# Interface mutations in a nanobody designed against a molybdate transport system regulatory protein

The target is the molybdate transport system regulatory protein from Bacteroidota.

Target sequence: MAKAKDFKANGRIWIDGKEGAFLGYGRVELLEKIHELGSIRQAAQAMKMSYRQAWEFVKQMNEQTENPLVLMNVGGKGGGQTQLTEAGLRAIETFKSFNTAFQKFLDSYSKQLSF

Starting nanobody, numbered sequentially along the chain: EVQLVESGGGLVQPGGSLTLSCAASGSVSSIDIMAWYRQAPGKKRELVAGITSRGRTAYADSVKGRFTISRDNAKNSVYLQMNSLRAEDTAVYYCAVEIFSKGDTRHWGQGTLVTVSS

In silico complex, binder last:
Amino acid sequence: MAKAKDFKANGRIWIDGKEGAFLGYGRVELLEKIHELGSIRQAAQAMKMSYRQAWEFVKQMNEQTENPLVLMNVGGKGGGQTQLTEAGLRAIETFKSFNTAFQKFLDSYSKQLSF
Amino acid sequence: EVQLVESGGGLVQPGGSLTLSCAASGSVSSIDIMAWYRQAPGKKRELVAGITSRGRTAYADSVKGRFTISRDNAKNSVYLQMNSLRAEDTAVYYCAVEIFSKGDTRHWGQGTLVTVSS
């Protein structure tokens, strides 16, 4: 019988909203990069994602919750600067908490694998 | 290019109400966010409220329950209903729009003064 230590269950999660995909690993990374860099364009470049795909994801996320996740920040010179709202920060935290719980489940289940 | 014209500012007594309006014109076919900011003397400009094209809203904590942002997409206009006004709401109020497809560009109005005084 193969030992459980030789095998590891894997999986990925995402969260759908009413109108389609809401959060997943890529969308959460995009939110984190927007928070770090202050720009959808720069976040897209850092992730090697097209700018059009990045702003389409932001629009989809912003329209699926009561409060938008991404808005302009205050006081930018030279044009708009983009930041996460409190709802955007909570979305990241919620997804990471869910993923942590999911990874703990996978670890526990992997210990029980038997072939 | 986008032009923004604010209106509705003025002098009002504490506890009073005021409605600000802002109309956007020019290259306005895909405005993602319309917002109101304010700047009091000696303070940094701050977000008051923002609204998406489908009506999702965000408010500064200091104005929640007193201010309501709304938007008319057919007129490319945004409104701020300000109720229960206080002296600390005295500021120049700026309309702003964000068009994500045009590189995170934010456009500002010239501002309208709101004074709350006895």

All structures and binding outcomes here are computational predictions, not measurements.

## 1. Ser53 to Arg and Glu98 to Leu

Mutating binder Ser53 to Arg in CDR2 and Glu98 to Leu in CDR3 is predicted to be beneficial, and this variant becomes the working design. Position 53 loses its side-chain hydrogen bond to target Glu63 but keeps the backbone one. Leu98 gives up a hydrogen bond to target Thr82 and stays against target Met72, which binder Ile33 and Tyr37 now also lean on. Leucine plausibly suits the nonpolar methionine better than a carboxylate does.

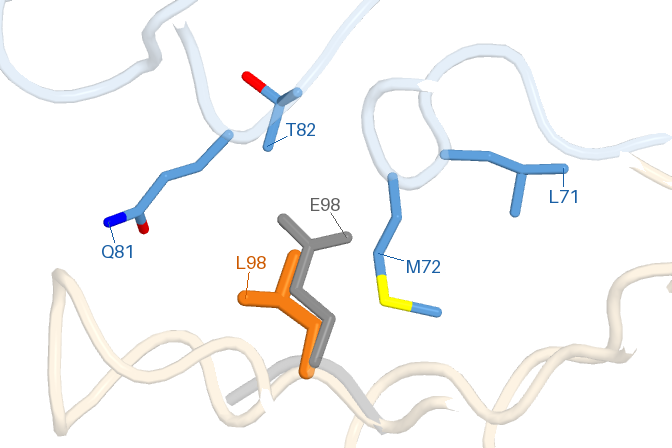
Glu98 to Leu beside target Met72 and Thr82, with the old side chain gray, the new one orange and target residues blue. Each close-up shows one of several predicted models, with close polar atoms joined by dashes; the text follows the consensus of the predictions, so the two can differ.

## 2. Ile33 to Phe and Thr57 to His

With Ile33 to Phe in CDR1 and Thr57 to His in CDR2, the binder ranks far worse. In the working design, Ile33 rests against target Leu71 and Met72, and the Thr57 backbone hydrogen-bonds to target Asn67. The variant cannot be placed reliably, so crowding by the phenyl ring is only a possibility.

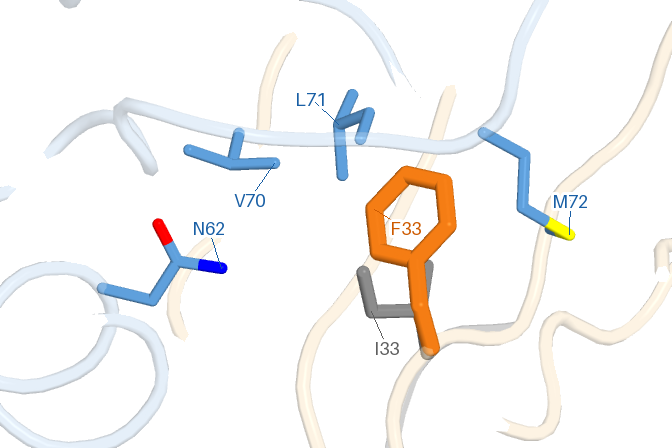
Ile33 to Phe near target Leu71 and Met72, overlaid on the earlier pose.

## 3. Arg56 to Thr and Val97 to Thr

Changing Arg56 to Thr in CDR2 and Val97 to Thr in CDR3 sharply lowers predicted affinity. Arg56 normally bonds to the backbone of target Glu63 and lies along target Glu66 and Pro68, whereas Val97 only grazes target Met72. Threonine may be too short to replace arginine, but no dependable complex emerges to show this.

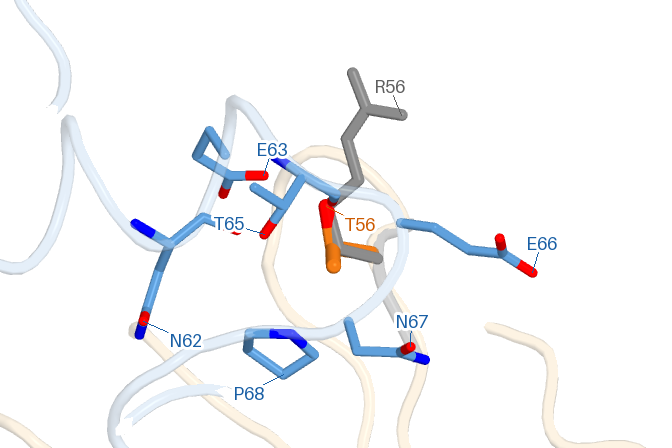
Arg56 to Thr near target Glu63, Glu66 and Pro68, overlaid on the earlier pose.

## 4. Phe100 to Trp and Arg106 to Asn

The CDR3 pair Phe100 to Trp and Arg106 to Asn ranks better and is carried forward. Like phenylalanine, Trp100 sits against target Ile40, Trp55, Val58 and Lys59, with a backbone hydrogen bond to target Tyr51. Asn106 retains contact with target Met72 but loses arginine's bonds to the target backbone at Asn73 and Gly75, while binder Tyr37 gains contact with that Asn73. The larger ring may fill its mostly nonpolar site more fully, though either mutation could account for the gain.

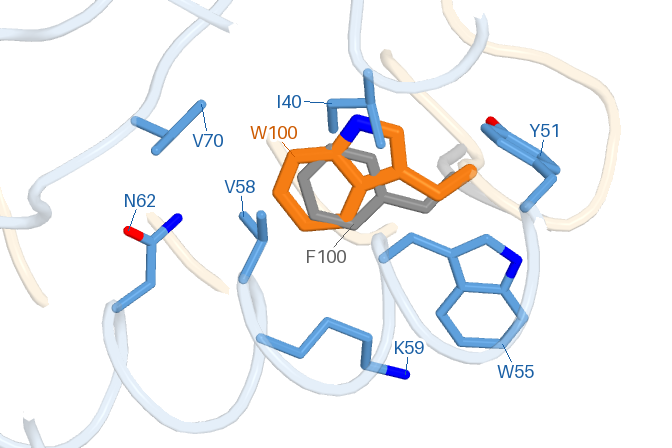
Phe100 to Trp among target Ile40, Trp55, Val58 and Lys59.

## 5. Ser101 to Val and Gly103 to Leu

Together, Ser101 to Val and Gly103 to Leu in CDR3 are predicted to be strongly deleterious. Beforehand, Ser101 contacts target Trp55 and the Gly103 backbone bonds to target Tyr51. Afterwards, the binding mode is uncertain. This stretch of loop may need small residues to hold its shape.

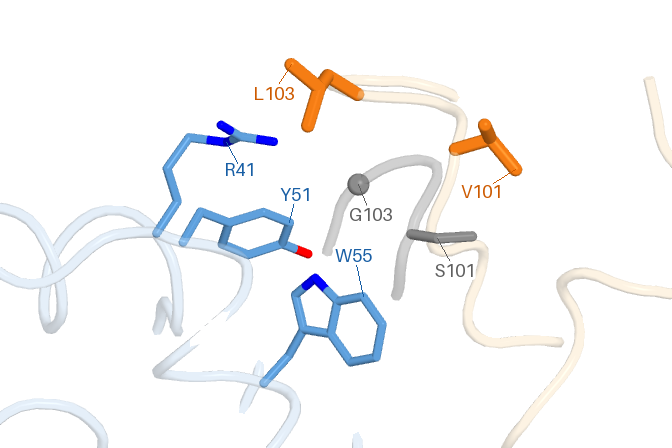
Ser101 to Val and Gly103 to Leu near target Arg41, Tyr51 and Trp55, overlaid on the earlier pose.

## 6. Arg53 to Asn and Gly103 to Phe

The variant carrying Arg53 to Asn and Gly103 to Phe ranks worse. Asn53 preserves the backbone hydrogen bond to target Glu63. Phe103 lies against target Arg41 and Tyr51 but loses glycine's backbone bond to that tyrosine, suggesting that added surface does not repay a disturbed loop.

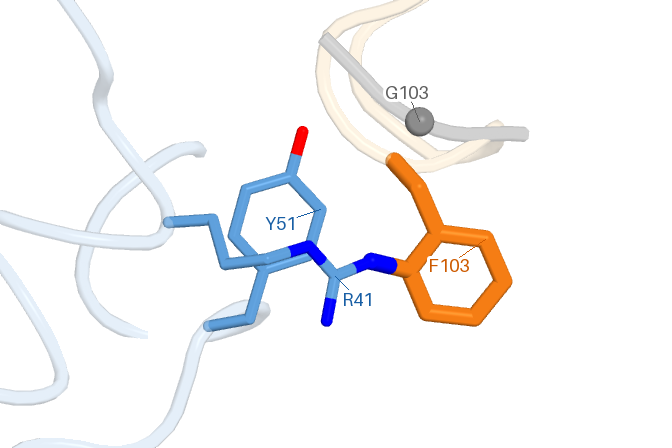
Gly103 to Phe beside target Arg41 and Tyr51.

## 7. Ile33 to Asp and Ser101 to Val

When Ile33 to Asp accompanies Ser101 to Val, predicted affinity is far lower. No reliable arrangement is found. Aspartate would put a charge where isoleucine meets the target's nonpolar Leu71 and Met72, which is probably costly. However, valine at 101, beside target Trp55, also appears in variant 5 and may contribute.

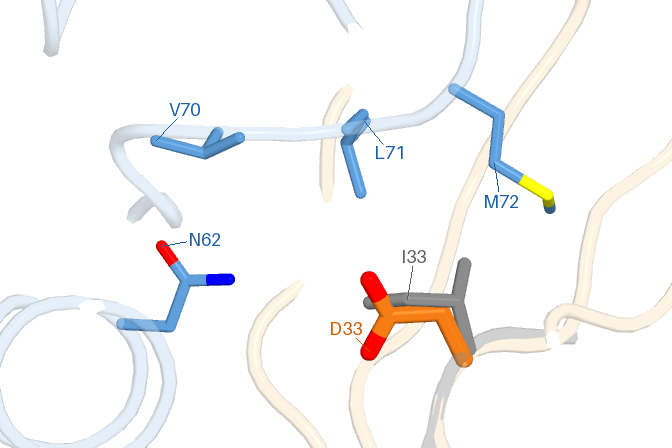
Ile33 to Asp near target Leu71 and Met72, overlaid on the earlier pose.

## 8. Leu98 to Asp and Trp100 to Phe

Combining Leu98 to Asp with Trp100 to Phe gives a variant that ranks far worse. Its contacts cannot be assigned with confidence. Phenylalanine already fits beside target Trp55 in the starting design, so suspicion falls on the aspartate, which would be costly to strip of water against target Met72.

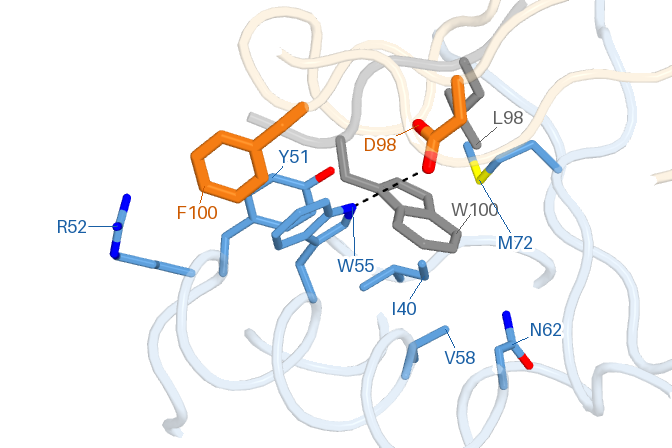
Leu98 to Asp and Trp100 to Phe, with target Ile40, Trp55, Val58 and Met72.

## 9. Trp100 to Tyr and Gly103 to Pro

Introducing Trp100 to Tyr and Gly103 to Pro is predicted to be highly deleterious. Tyr100 still touches target Trp55 and Lys59 but no longer Ile40 or Val58, and both mutated positions lose their backbone bonds to target Tyr51. Binder Asp104 also releases the target backbone at Ile40 and Arg41, and binder Asp32 loses its salt bridge to target Lys59. Proline, rigid and lacking an amide hydrogen, may reshape CDR3, although tyrosine's hydroxyl could also interfere.

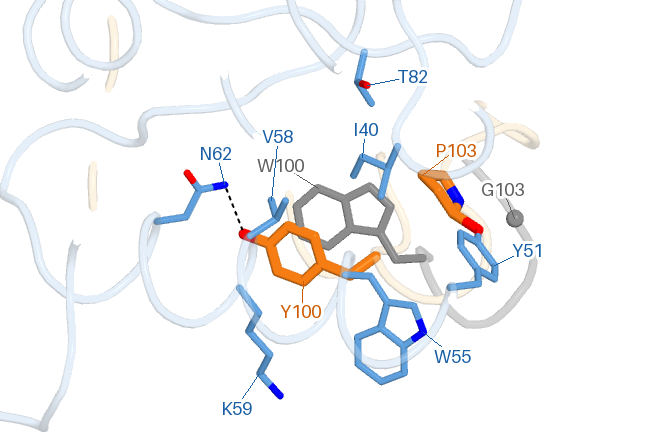
Trp100 to Tyr and Gly103 to Pro, with target Ile40, Tyr51, Trp55 and Lys59.

## 10. Arg56 to Leu and Ala58 to Pro

The CDR2 mutations Arg56 to Leu and Ala58 to Pro greatly lower predicted affinity. Leucine cannot reproduce arginine's hydrogen bonds to the target backbone at Glu63 and Thr65, and proline may distort the binder where Ala58 meets target Pro68. Without a trustworthy model of the complex, both explanations remain tentative.

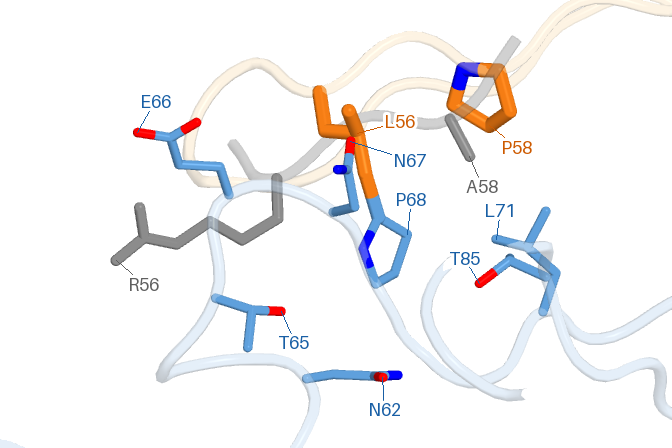
Arg56 to Leu and Ala58 to Pro, with target Thr65, Glu66 and Pro68.

## 11. Ile33 to Val and Asp104 to Gly

With Ile33 to Val in CDR1 and Asp104 to Gly in CDR3, the design ranks far worse. Its position on the target is unresolved. Asp104 ordinarily hydrogen-bonds to target Ser39 and the backbone of Ile40 and Arg41, at the start of a helix, where exposed amides favor a carboxylate. Losing this group seems more disruptive than trimming isoleucine beside target Leu71 and Met72, but the effects are not separated.

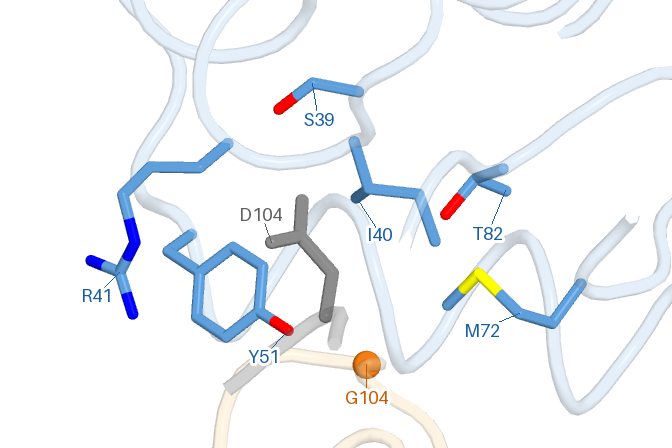
Asp104 to Gly, with target Ser39, Ile40 and Arg41.

## 12. Val28 to Ile and Trp100 to Phe

Val28 to Ile in CDR1, paired with Trp100 to Phe, is predicted to be neutral, and the working design stays as it is. Neither residue at 28 makes a lasting target contact, and Phe100 keeps tryptophan's partners. Either ring therefore appears acceptable, which further implicates Asp98 in variant 8 and cautions against crediting tryptophan for variant 4.

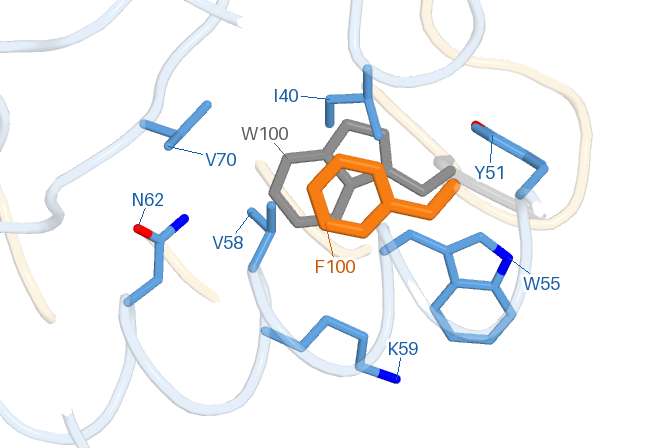
Trp100 to Phe among target Ile40, Trp55, Val58 and Lys59.

## 13. Thr57 to Leu and Val97 to Tyr

After mutation of Thr57 to Leu and Val97 to Tyr, predicted affinity is lower. Leu57 keeps the backbone bond to target Asn67 and adds one to target Glu66, while Tyr97 loses valine's marginal contact with target Met72. These contacts do not explain the decline.

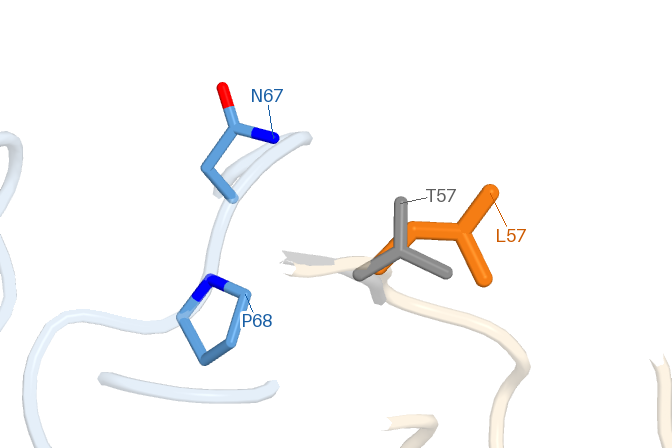
Thr57 to Leu beside target Asn67 and Pro68.

## 14. Arg53 to Ser and Asn106 to Gly

A variant with Arg53 to Ser and Asn106 to Gly ranks about the same and is not retained. Ser53 still hydrogen-bonds to target Glu63, and Gly106 only brushes target Met72. Neither replaced side chain seems essential, which points indirectly to Leu98 as the useful change in variant 1.

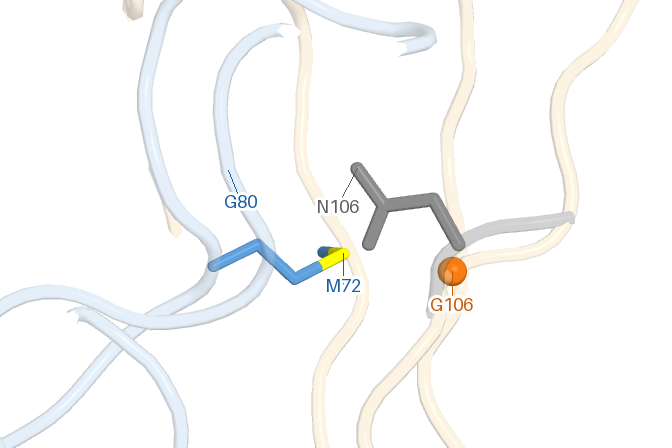
Asn106 to Gly near target Met72 and Gly80.

## 15. Asp32 to Gly, Arg53 to Lys and Leu98 to Arg

The combination of Asp32 to Gly in CDR1, Arg53 to Lys and Leu98 to Arg is predicted to be severely deleterious. No credible binding geometry results. Glycine cannot form Asp32's salt bridge to target Lys59, and Arg98 would bring bulk and charge to target Met72. Either is a likelier cause than Lys53, since Arg53 engages target Glu63 through its backbone.

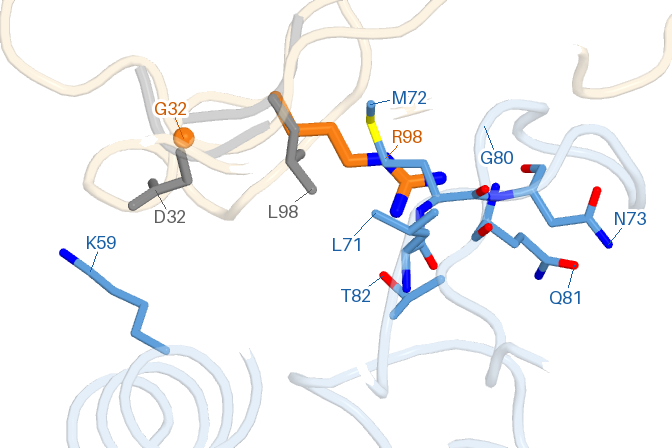
Asp32 to Gly and Leu98 to Arg near target Lys59 and Met72, overlaid on the earlier pose.

## 16. Arg53 to Phe, Arg56 to Lys and Asp104 to Glu

With Arg53 to Phe, Arg56 to Lys and Asp104 to Glu, predicted affinity is higher, and all three enter the working design. Phe53 keeps the backbone bond to target Glu63. Lys56 lies along target Glu63 and Glu66 without arginine's hydrogen bonds. Glu104 retains the bonds to target Ser39, Ile40 and Arg41, fits against the first two and adds a bond to target Thr82, although binder positions 103 and 104 lose their backbone bonds to target Tyr51. Glutamate's longer reach may explain the gain, but it is not tested alone.

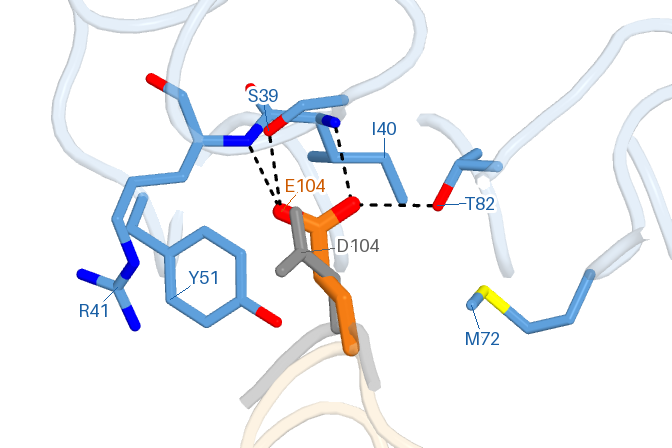
Asp104 to Glu beside target Ser39, Ile40, Arg41 and Thr82.

## 17. Gly103 to Pro and Glu104 to Asp

Changing Gly103 to Pro and Glu104 to Asp makes the binder rank far worse. Pro103 rests against target Tyr51, but Asp104 holds none of glutamate's contacts, and binder Asp61 approaches the like-charged target Glu86. Aspartate engages the helix in earlier designs, and variant 9 shows a similar disruption, so proline is the likelier cause.

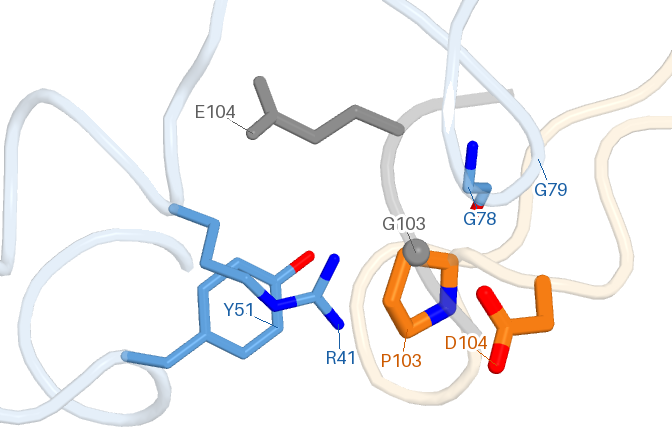
Gly103 to Pro and Glu104 to Asp near target Arg41 and Tyr51, with the old binder overlaid on the new pose.

## The final design and what the predictions favor

Variant 16 is the best overall and ranks far better than the start, with moderate confidence in its predicted interface. It carries Ser53 to Phe, Arg56 to Lys, Glu98 to Leu, Phe100 to Trp, Asp104 to Glu and Arg106 to Asn.

Final sequence: EVQLVESGGGLVQPGGSLTLSCAASGSVSSIDIMAWYRQAPGKKRELVAGITFRGKTAYADSVKGRFTISRDNAKNSVYLQMNSLRAEDTAVYYCAVLIWSKGETNHWGQGTLVTVSS

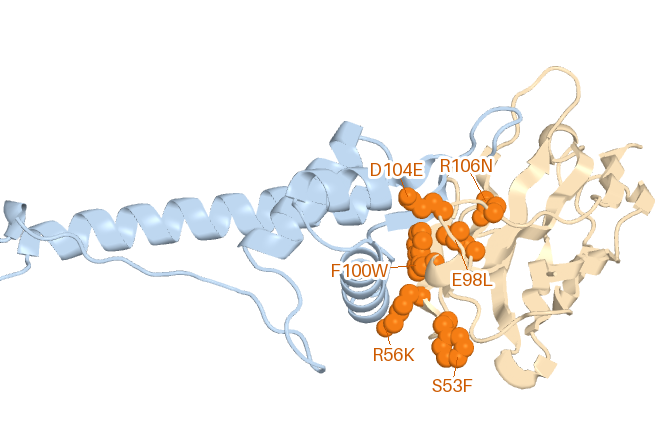
The final complex, with the target pale blue, the binder pale orange and side chains that differ from the start as orange spheres.

In CDR3, the predictions favor leucine at 98 against target Met72, tryptophan or phenylalanine at 100 against target Ile40, Trp55 and Val58, and glycine at 103. They also favor a carboxylate at 104, possibly best as glutamate, facing target Ser39, Ile40 and Arg41.

Elsewhere, the better-ranked binders keep Asp32 opposite target Lys59, Ile33 against target Leu71 and framework Tyr37 bonded to the backbone of target Met72. CDR2 holds target Glu63 through Thr52, Arg54 and a long, basic residue at 56, while positions 53 and 106 tolerate varied side chains.

Because mutations come in combinations, individual penalties are inferred. The predictions argue against charge at 33 or 98, bulk or proline at 103, loss of the acid at 104, and shorter, uncharged residues at 56.